Q: What is the target, and where is its site?

A: It is a phage gp6-like head-tail connector protein from Candidatus Saccharibacteria. The site spans several helices and an acidic loop.

Q: Here is the target sequence: MNREEKIIKAIHDGRDIADKILKVNTMMALQSLITEIETYSDFVNQEFGDLDEFSEDPLDKYSELTFYCYMALEEKTDHLEYYAEHPEEISQGVSNFLNYLDSRKWL

And the starting antibody Fv: VH: QVQLVESGPALVKPTQTLTLTCSFSGFSLLTKYAVYSWIRQPPGKALEWLALIDSKDDKSYSSSLKTRLTISKDTSKSQVVLTMTNMDPVDTATYYCARSYQYRPSRPTAFRLWGRGTLVTVSS VL: QPVLTQPPSASGTPGQRVTISCSGSSSNFGRLVISWYQQVPGTAPKLLIYGNTFRRSGVPDRFSGSKSATSASLAISGLQSEDEADYYCAAFDRSSSDPWVFGGGTKLTVL

The two are predicted to dock like this:
């Protein structure tokens, strides 16, 4: 997988996970996403993460994808009863993750 | 939802050893990534980071206080413990337990969860 | 030893926009990721902004963060009386002997 293919996969899979976190409204459904989120995190950390913090590698800008993904999960979990009753509202955690994904497109 | 509660408040005498316990409760899908820190704040002063213990039980300590601090974690009891030796009146502060996450090996996330804080007073 | 420098105080009147700066003493500041915390007197700090610019869930959109190579800023637009608090920036700096660093804090007064 070349550099461009890794970026496309990271953005695509990240958005897919964000959409799933948005749509689920039970703790059981959130738990069922954990393996997929961990697989995504392993991919991101292996391909983009853990670079020297002084690195000028262009791939370093994707290193925060796992942070935003897990924050989206946690914030949804913390307010799950509210979002189950207000399915039209996007959690700030999911919104922040989507905004970060958009800012890290291949540009 | 996770909650953090510090033990205390405490009144200790100079030279005594302080032991603080942070109890974490509630369900979190992310507990295996959790990093716990102790942070203190003297009255009217700034926040000061003291120590952390990460998800692999690796520890870091404030360089100015490292000879006086010990941090440990007992996951089976859902507790993080800070021990601080040779207490002095300048150590009077509110002590906070805080939780962040480490999804990357190189750095943790921001302090998303804070305990209520516990006042530790050091006086004769 | 990196230091995060904040002005000790800031003030504004209701409805105004106020900014609070956070600057680093080291050349690696541009690579640091800044978070911002609000502390109402007598309460624990609360995370407002993470990842330099992103608001935490439940934080009003009048709070915003920005970051440059040499400084970070927290901006509060439409200032309200409940915004009166202490504000701290923080960063993790692996190159430091103390990996977590807080700024000195800024006391915001709403006049």
């Amino acid at each position: 997988m070349n550099r461009e293919e890794k970026i496309i996969k990271a953005i695509h899979d990240g958005r897919d996970i964000a959409d799933k976190i948005l749509k689920v409204n039970t703790m059981m459904a959130l738990q069922s996403l954990i393996t997929e989120i961990e697989t995504y995190s392993d991919f991101v950390n292996q391909e983009f993460g853990d670079l020297d913090e002084f690195s000028e590698d262009p791939l370093d800008k994707y290193s925060e994808l796992t942070f935003y993904c897990y924050m989206a999960l946690e914030e949804k979990t913390d307010h799950l009863e509210y979002y189950a009753e207000h399915p039209e509202e996007i959690s700030q955690g999911v919104s922040n993750f989507l905004n970060y994904l958009d800012s890290r497109k291949w540009l | 939802q996770v909650q953090l509660v510090e033990s205390g408040p405490a009144l200790v005498k100079p030279t005594q050893t302080l032991t603080l316990t942070c109890s974490f409760s509630g369900f979190s899908l992310l507990t295996k990534y959790a990093v716990y820190s102790w942070i203190r704040q003297p009255p009217g002063k700034a926040l000061e980071w003291l120590a952390l213990i990460d998800s692999k039980d690796d520890k870091s300590y404030s360089s100015s206080l490292k000879t006086r601090l010990t941090i440990s974690k007992d996951t089976s009891k859902s507790q993080v413990v800070l021990t601080m030796t040779n207490m002095d009146p300048v150590d009077t502060a509110t002590y906070y337990c805080a939780r962040s996450y480490q999804y990357r090996p190189s750095r943790p996330t921001a302090f998303r969860l804070w305990g209520r804080g516990t006042l530790v007073t050091v006086s004769s | 030893q990196p230091v995060l420098t904040q002005p000790p105080s800031a003030s504004g009147t209701p409805g105004q926009r106020v900014t609070i700066s956070c600057s680093g003493s080291s050349s690696n500041f541009g690579r640091l990721v800044i978070s911002w915390y609000q502390q109402v007197p007598g309460t624990a700090p609360k995370l407002l902004i993470y990842g330099n610019t992103f608001r935490r869930s439940g934080v009003p959109d009048r709070f915003s963060g920005s970051k440059s190579a040499t400084s970070a800023s927290l901006a509060i637009s439409g200032l309200q009386s409940e915004d009166e608090a202490d504000y701290y920036c923080a960063a993790f700096d692996r190159s430091s002997s103390d990996p977590w660093v807080f700024g000195g804090g800024t006391k915001l007064t709403v006049l």

How should I read the results?

A: Every structure and binding outcome here is computed by a model, not measured. H: and L: mark the antibody's heavy and light chains, each numbered sequentially; unprefixed residues are the target's. Each variant is compared with the reference, the best design so far.

Q: What happens with proline in place of H:Leu29 and arginine in place of both H:Tyr101 and H:Tyr103?

A: The variant comes out far behind in the prediction. The leucine originally nestles among Leu30, Gln31, Ile34 and Leu73, H:Tyr101 hydrogen-bonds to Glu74, and H:Tyr103 lies against Phe67 and Tyr70. The model cannot place the variant reliably, and no single mutation can be blamed.

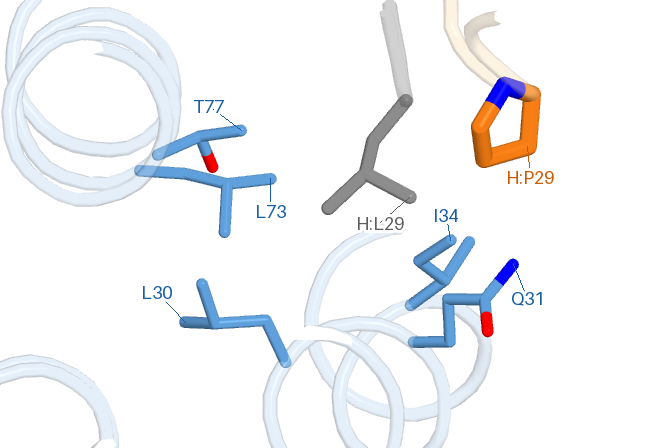
Proline (orange) in place of H:Leu29 (gray), overlaid on the reference pose, with the target's Leu30, Gln31, Ile34, Leu73 and Thr77 (blue). These views use one predicted model apiece and draw its polar contacts as dashes; the description keeps to bonds found in a majority of the models.

Q: And alanine in place of H:Tyr101, with leucine in place of L:Val33?

A: This pair is expected to enhance affinity greatly and becomes the reference. Alanine gives up the hydrogen bond to Glu74, which H:Tyr103 takes over. The longer leucine reaches Leu51 and Glu64, where valine only grazed Glu64. Either mutation could drive the gain.

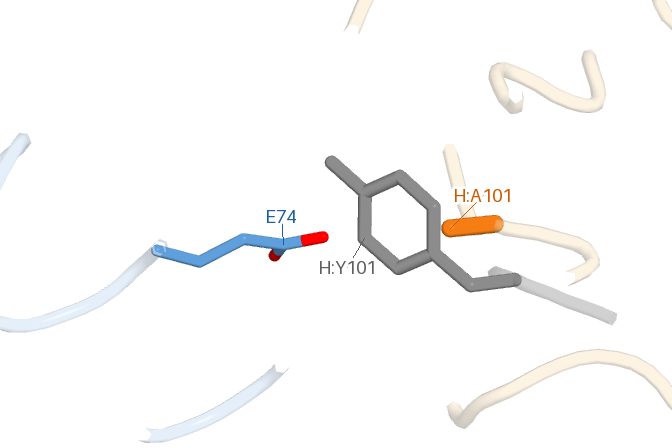
Alanine in place of H:Tyr101, with Glu74.

Q: What about tryptophan in place of H:Thr109?

A: By the model, it is much less likely to bind. Tryptophan keeps Phe67 and adds Met71, but other residues lose packing against Glu64, Tyr68 and Glu74. Its bulk may unsettle this particular arrangement.

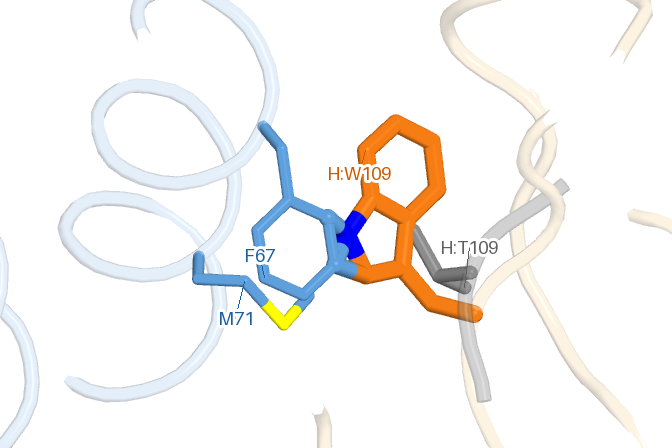
Tryptophan in place of H:Thr109, with Phe67 and Met71.

Q: Histidine in place of H:Arg104, tyrosine in place of H:Thr109 and threonine in place of L:Tyr50?

A: Together they are expected to reduce affinity. The antibody shifts, and histidine rests on Asn45 without arginine's hydrogen bonds or its salt bridge to Glu64. The new tyrosine trades Phe67 for Met71, while L:Thr50 loses its predecessor's hold on Phe67, Tyr68, Met71 and Asn96.

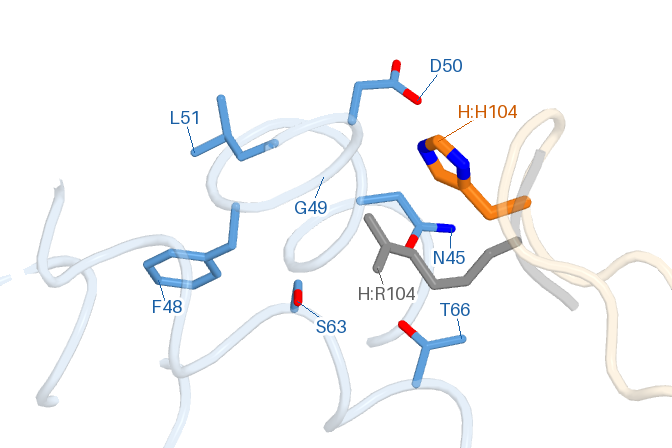
Histidine in place of H:Arg104, with Asn45, Gly49 and Ser63.

Q: Suppose the only mutation is tyrosine in place of H:Arg104?

A: That falls behind in the prediction. Arginine hydrogen-bonds to Gly49 and Ser63 and pairs with Glu64, whereas tyrosine merely brushes the surface. This acidic patch seems to prefer a flexible, positive side chain.

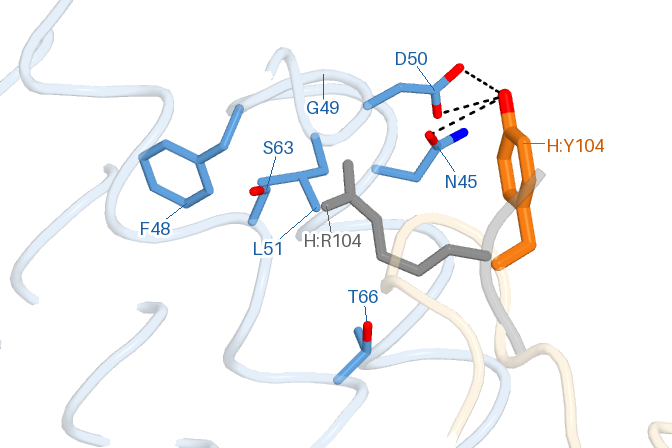
Tyrosine in place of H:Arg104, with Asn45, Asp50 and Ser63.

Q: How about isoleucine in place of H:Tyr103 and glutamine in place of L:Leu33?

A: Binding becomes less likely, by the model. Isoleucine touches Thr66 and Tyr70 but has no hydroxyl to offer Glu74. The polar glutamine loses leucine's packing against Leu51 and Glu64.

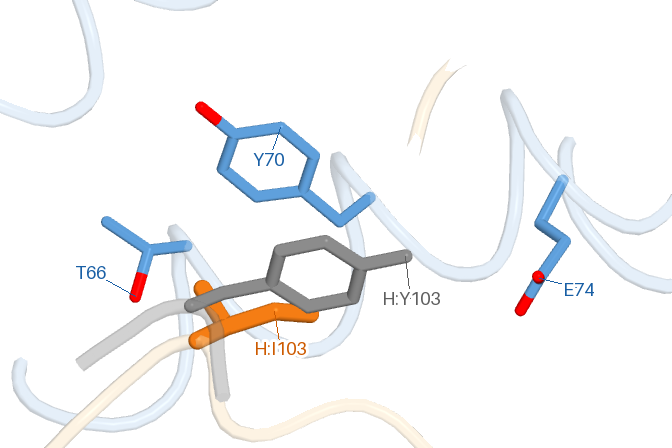
Isoleucine in place of H:Tyr103, with Thr66, Tyr70 and Glu74.

Q: Serine in place of H:Arg107, with lysine in place of L:Tyr50?

A: A large reduction in affinity is expected, and no dependable pose emerges. The arginine only skims Leu51 and Glu64, while the tyrosine sits against Phe67, Tyr68 and Met71. A charge may suit that nonpolar patch poorly, though the two effects are not separated.

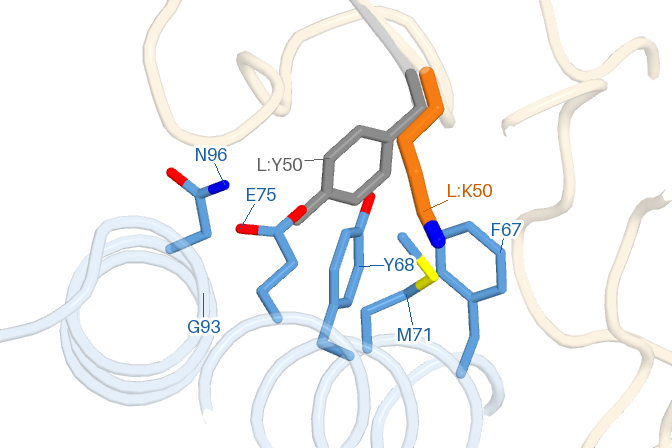
Lysine in place of L:Tyr50, overlaid on the reference pose, with Phe67, Tyr68 and Met71.

Q: What of leucine in place of H:Tyr33, tyrosine in place of L:Arg31 and phenylalanine in place of L:Tyr50?

A: The prediction puts this far behind. The mutations remove tyrosines that hydrogen-bond to Glu38, Tyr70 and Asn96, plus a positive charge beside Asp52. Those losses may matter, but the new pose is too uncertain to interpret.

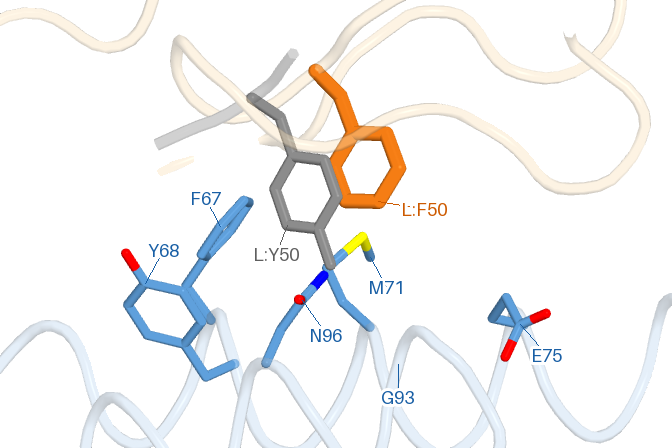
Phenylalanine in place of L:Tyr50, with Phe67, Tyr68, Met71 and Asn96.

Q: Alanine in place of H:Ser55, serine in place of H:Thr109 and proline in place of L:Leu33?

A: The model makes this less likely to bind. Neither residue at H:55 steadily touches the target, and H:Ser109 keeps Phe67. Proline loses leucine's packing against Leu51 and Glu64, a plausible but unproven cause.

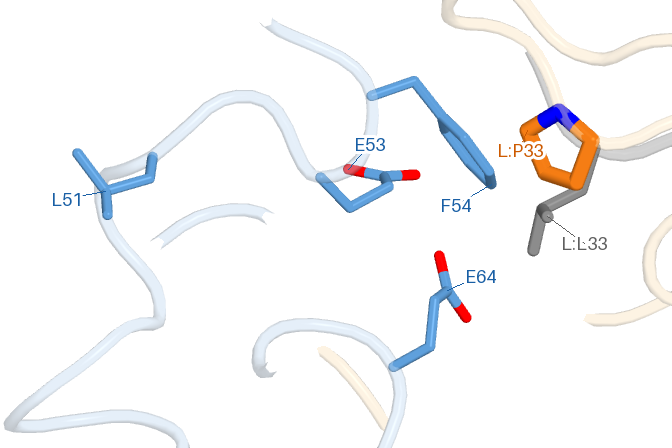
Proline in place of L:Leu33, with Leu51 and Glu64.

Q: And alanine in place of H:Ser55, leucine in place of H:Pro108 and proline in place of L:Arg56?

A: This comes out ahead in the prediction, and all three join the reference. None makes more than glancing contact, so the benefit may be indirect. H:Arg99 gains a salt bridge to Glu74, H:Arg107 hydrogen-bonds to Leu51's backbone, and H:Thr109 reaches Met71.

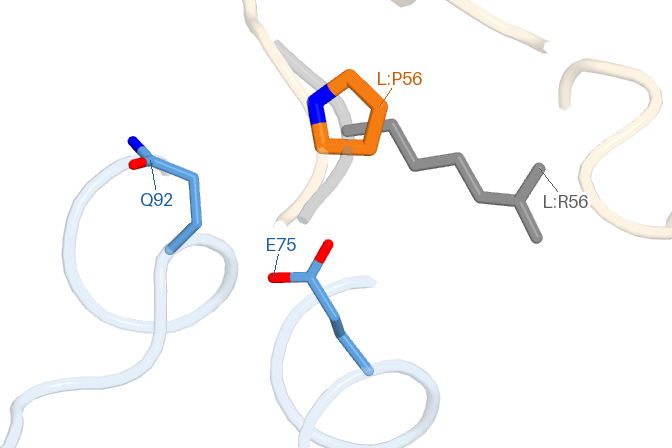
Proline in place of L:Arg56, with Glu75 and Gln92.

Q: What does leucine in place of L:Asn52 do?

A: It is expected to enhance affinity and is carried forward. Both side chains only graze Glu53, so local contacts don't explain the gain. Elsewhere, H:Ser28 gains a hydrogen bond to Glu74, while H:Tyr103 exchanges its own for a backbone bond to Asn45.

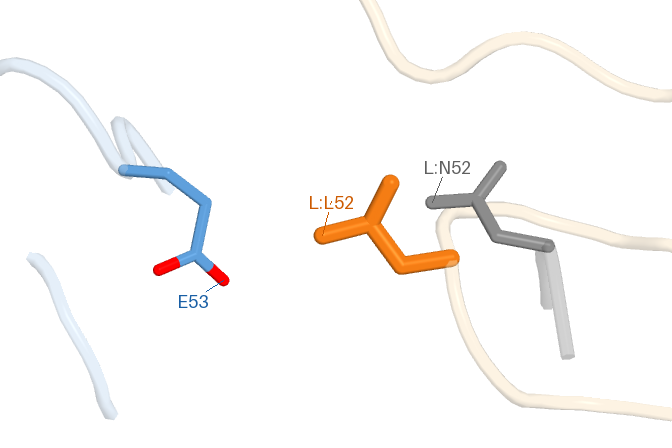
Leucine in place of L:Asn52, with Glu53.

Q: Serine in place of H:Gln102?

A: It trails the new reference in the prediction. Neither residue holds onto the target. H:Tyr33 loses packing against Glu38, perhaps through altered loop shape.

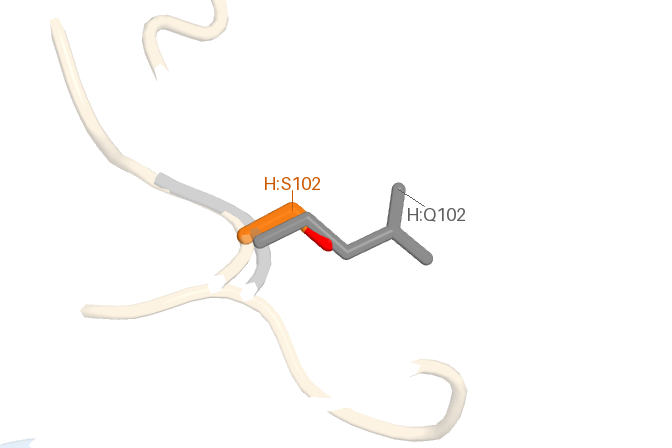
Serine in place of H:Gln102, with no target residue nearby.

Q: How does tryptophan in place of L:Thr53 fare?

A: Affinity is expected to drop. The ring reaches Tyr100 and Ser103 but sacrifices threonine's hydrogen bond to Tyr68, suggesting that the small polar residue fits better.

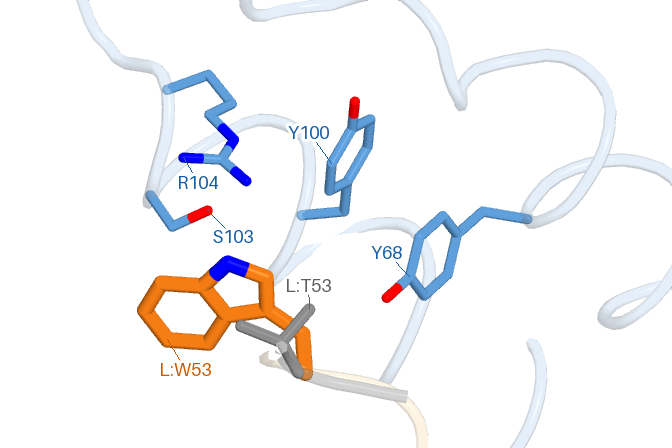
Tryptophan in place of L:Thr53, with the target's Tyr68, Tyr100, Ser103 and Arg104.

Q: Tryptophan in place of L:Tyr50, with glutamate in place of L:Phe54?

A: The pair is less likely to bind, by the model. In the current reference both original rings touch Phe67, and L:Phe54 also covers Tyr68 and Met71. Tryptophan meets Met71 and glutamate meets Tyr68 and Asn96, leaving neither on Phe67.

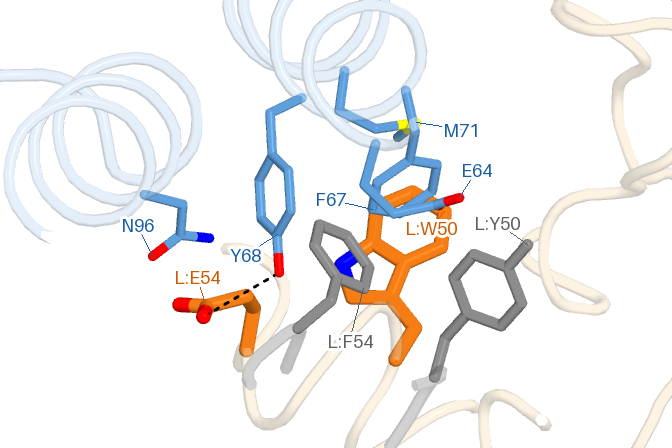
Tryptophan in place of L:Tyr50 and glutamate in place of L:Phe54, with Phe67, Tyr68, Met71 and Asn96.

Q: What about tryptophan in place of H:Thr109 on this reference?

A: It comes out about level in the prediction and is not kept. Tryptophan again adds Met71 to Phe67, while H:Arg104 loses packing against Asp50. Its earlier large penalty apparently depends on the surrounding design.

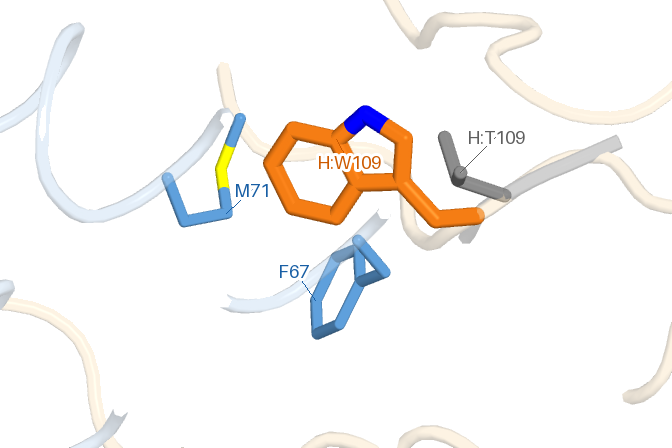
Tryptophan in place of H:Thr109, with Phe67 and Met71.

Q: Histidine in place of H:Tyr103?

A: This is expected to reduce affinity. The backbone bond to Asn45 and contact with Tyr70 survive, but packing against Phe67 and Met71 disappears. The smaller ring probably cannot span that helix face.

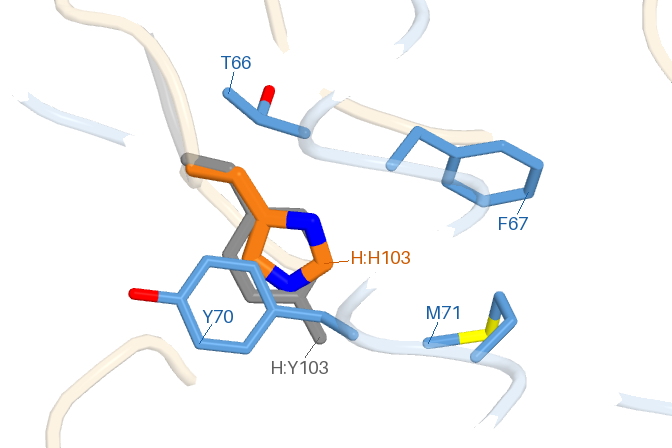
Histidine in place of H:Tyr103, with Phe67, Tyr70 and Met71.

Q: And aspartate in place of H:Phe27, with isoleucine in place of H:Leu30?

A: They land far behind in the prediction. Aspartate abandons the hydrophobic contact with Met27, and the differently branched isoleucine keeps Glu74 but loses Tyr70 and Leu73. Either loss could be responsible.

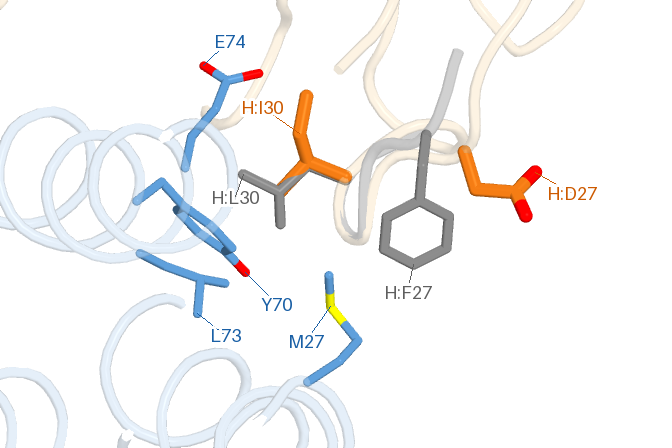
Aspartate in place of H:Phe27 and isoleucine in place of H:Leu30, with Met27, Tyr70, Leu73 and Glu74.

Q: Which design is best overall?

A: The one carrying H:Ala55, H:Ala101, H:Leu108, L:Leu33, L:Leu52 and L:Pro56. It comes out far ahead of the start, with a confidently predicted interface. Its sequence is: VH: QVQLVESGPALVKPTQTLTLTCSFSGFSLLTKYAVYSWIRQPPGKALEWLALIDAKDDKSYSSSLKTRLTISKDTSKSQVVLTMTNMDPVDTATYYCARSAQYRPSRLTAFRLWGRGTLVTVSS VL: QPVLTQPPSASGTPGQRVTISCSGSSSNFGRLLISWYQQVPGTAPKLLIYGLTFRPSGVPDRFSGSKSATSASLAISGLQSEDEADYYCAAFDRSSSDPWVFGGGTKLTVL

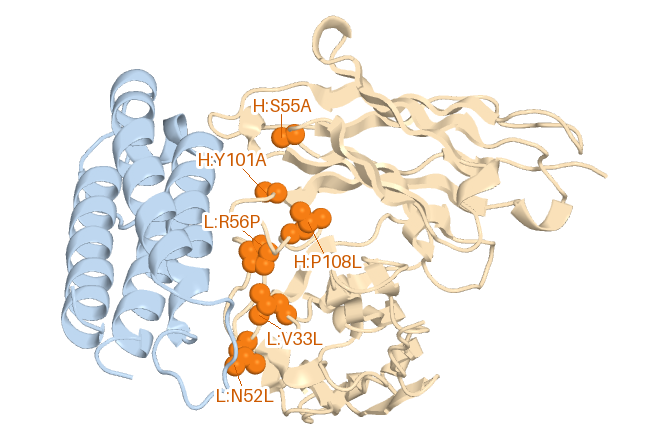
The whole complex, target pale blue and antibody pale orange, with mutated side chains as orange spheres.

Q: So what does this target want from a binder?

A: The predictions favor hydrophobic side chains at H:27, H:29 and H:30, facing Met27, Ile34 and Leu73, and aromatic rings at H:103, L:50 and L:54 around Phe67. They favor arginine at H:104 beside the acidic loop, where it ends up paired with Asp50, and hydrogen-bonding residues at H:33 and L:53. The best design also meets Glu38 and Glu74 with positive charges and has leucines at L:33 and L:52.

They disfavor smaller residues at H:103, rings at H:104 and bulk at L:53, while tryptophan at H:109 offers no gain. Charges at the hydrophobic and aromatic positions also look best avoided, although that evidence comes from combined mutations.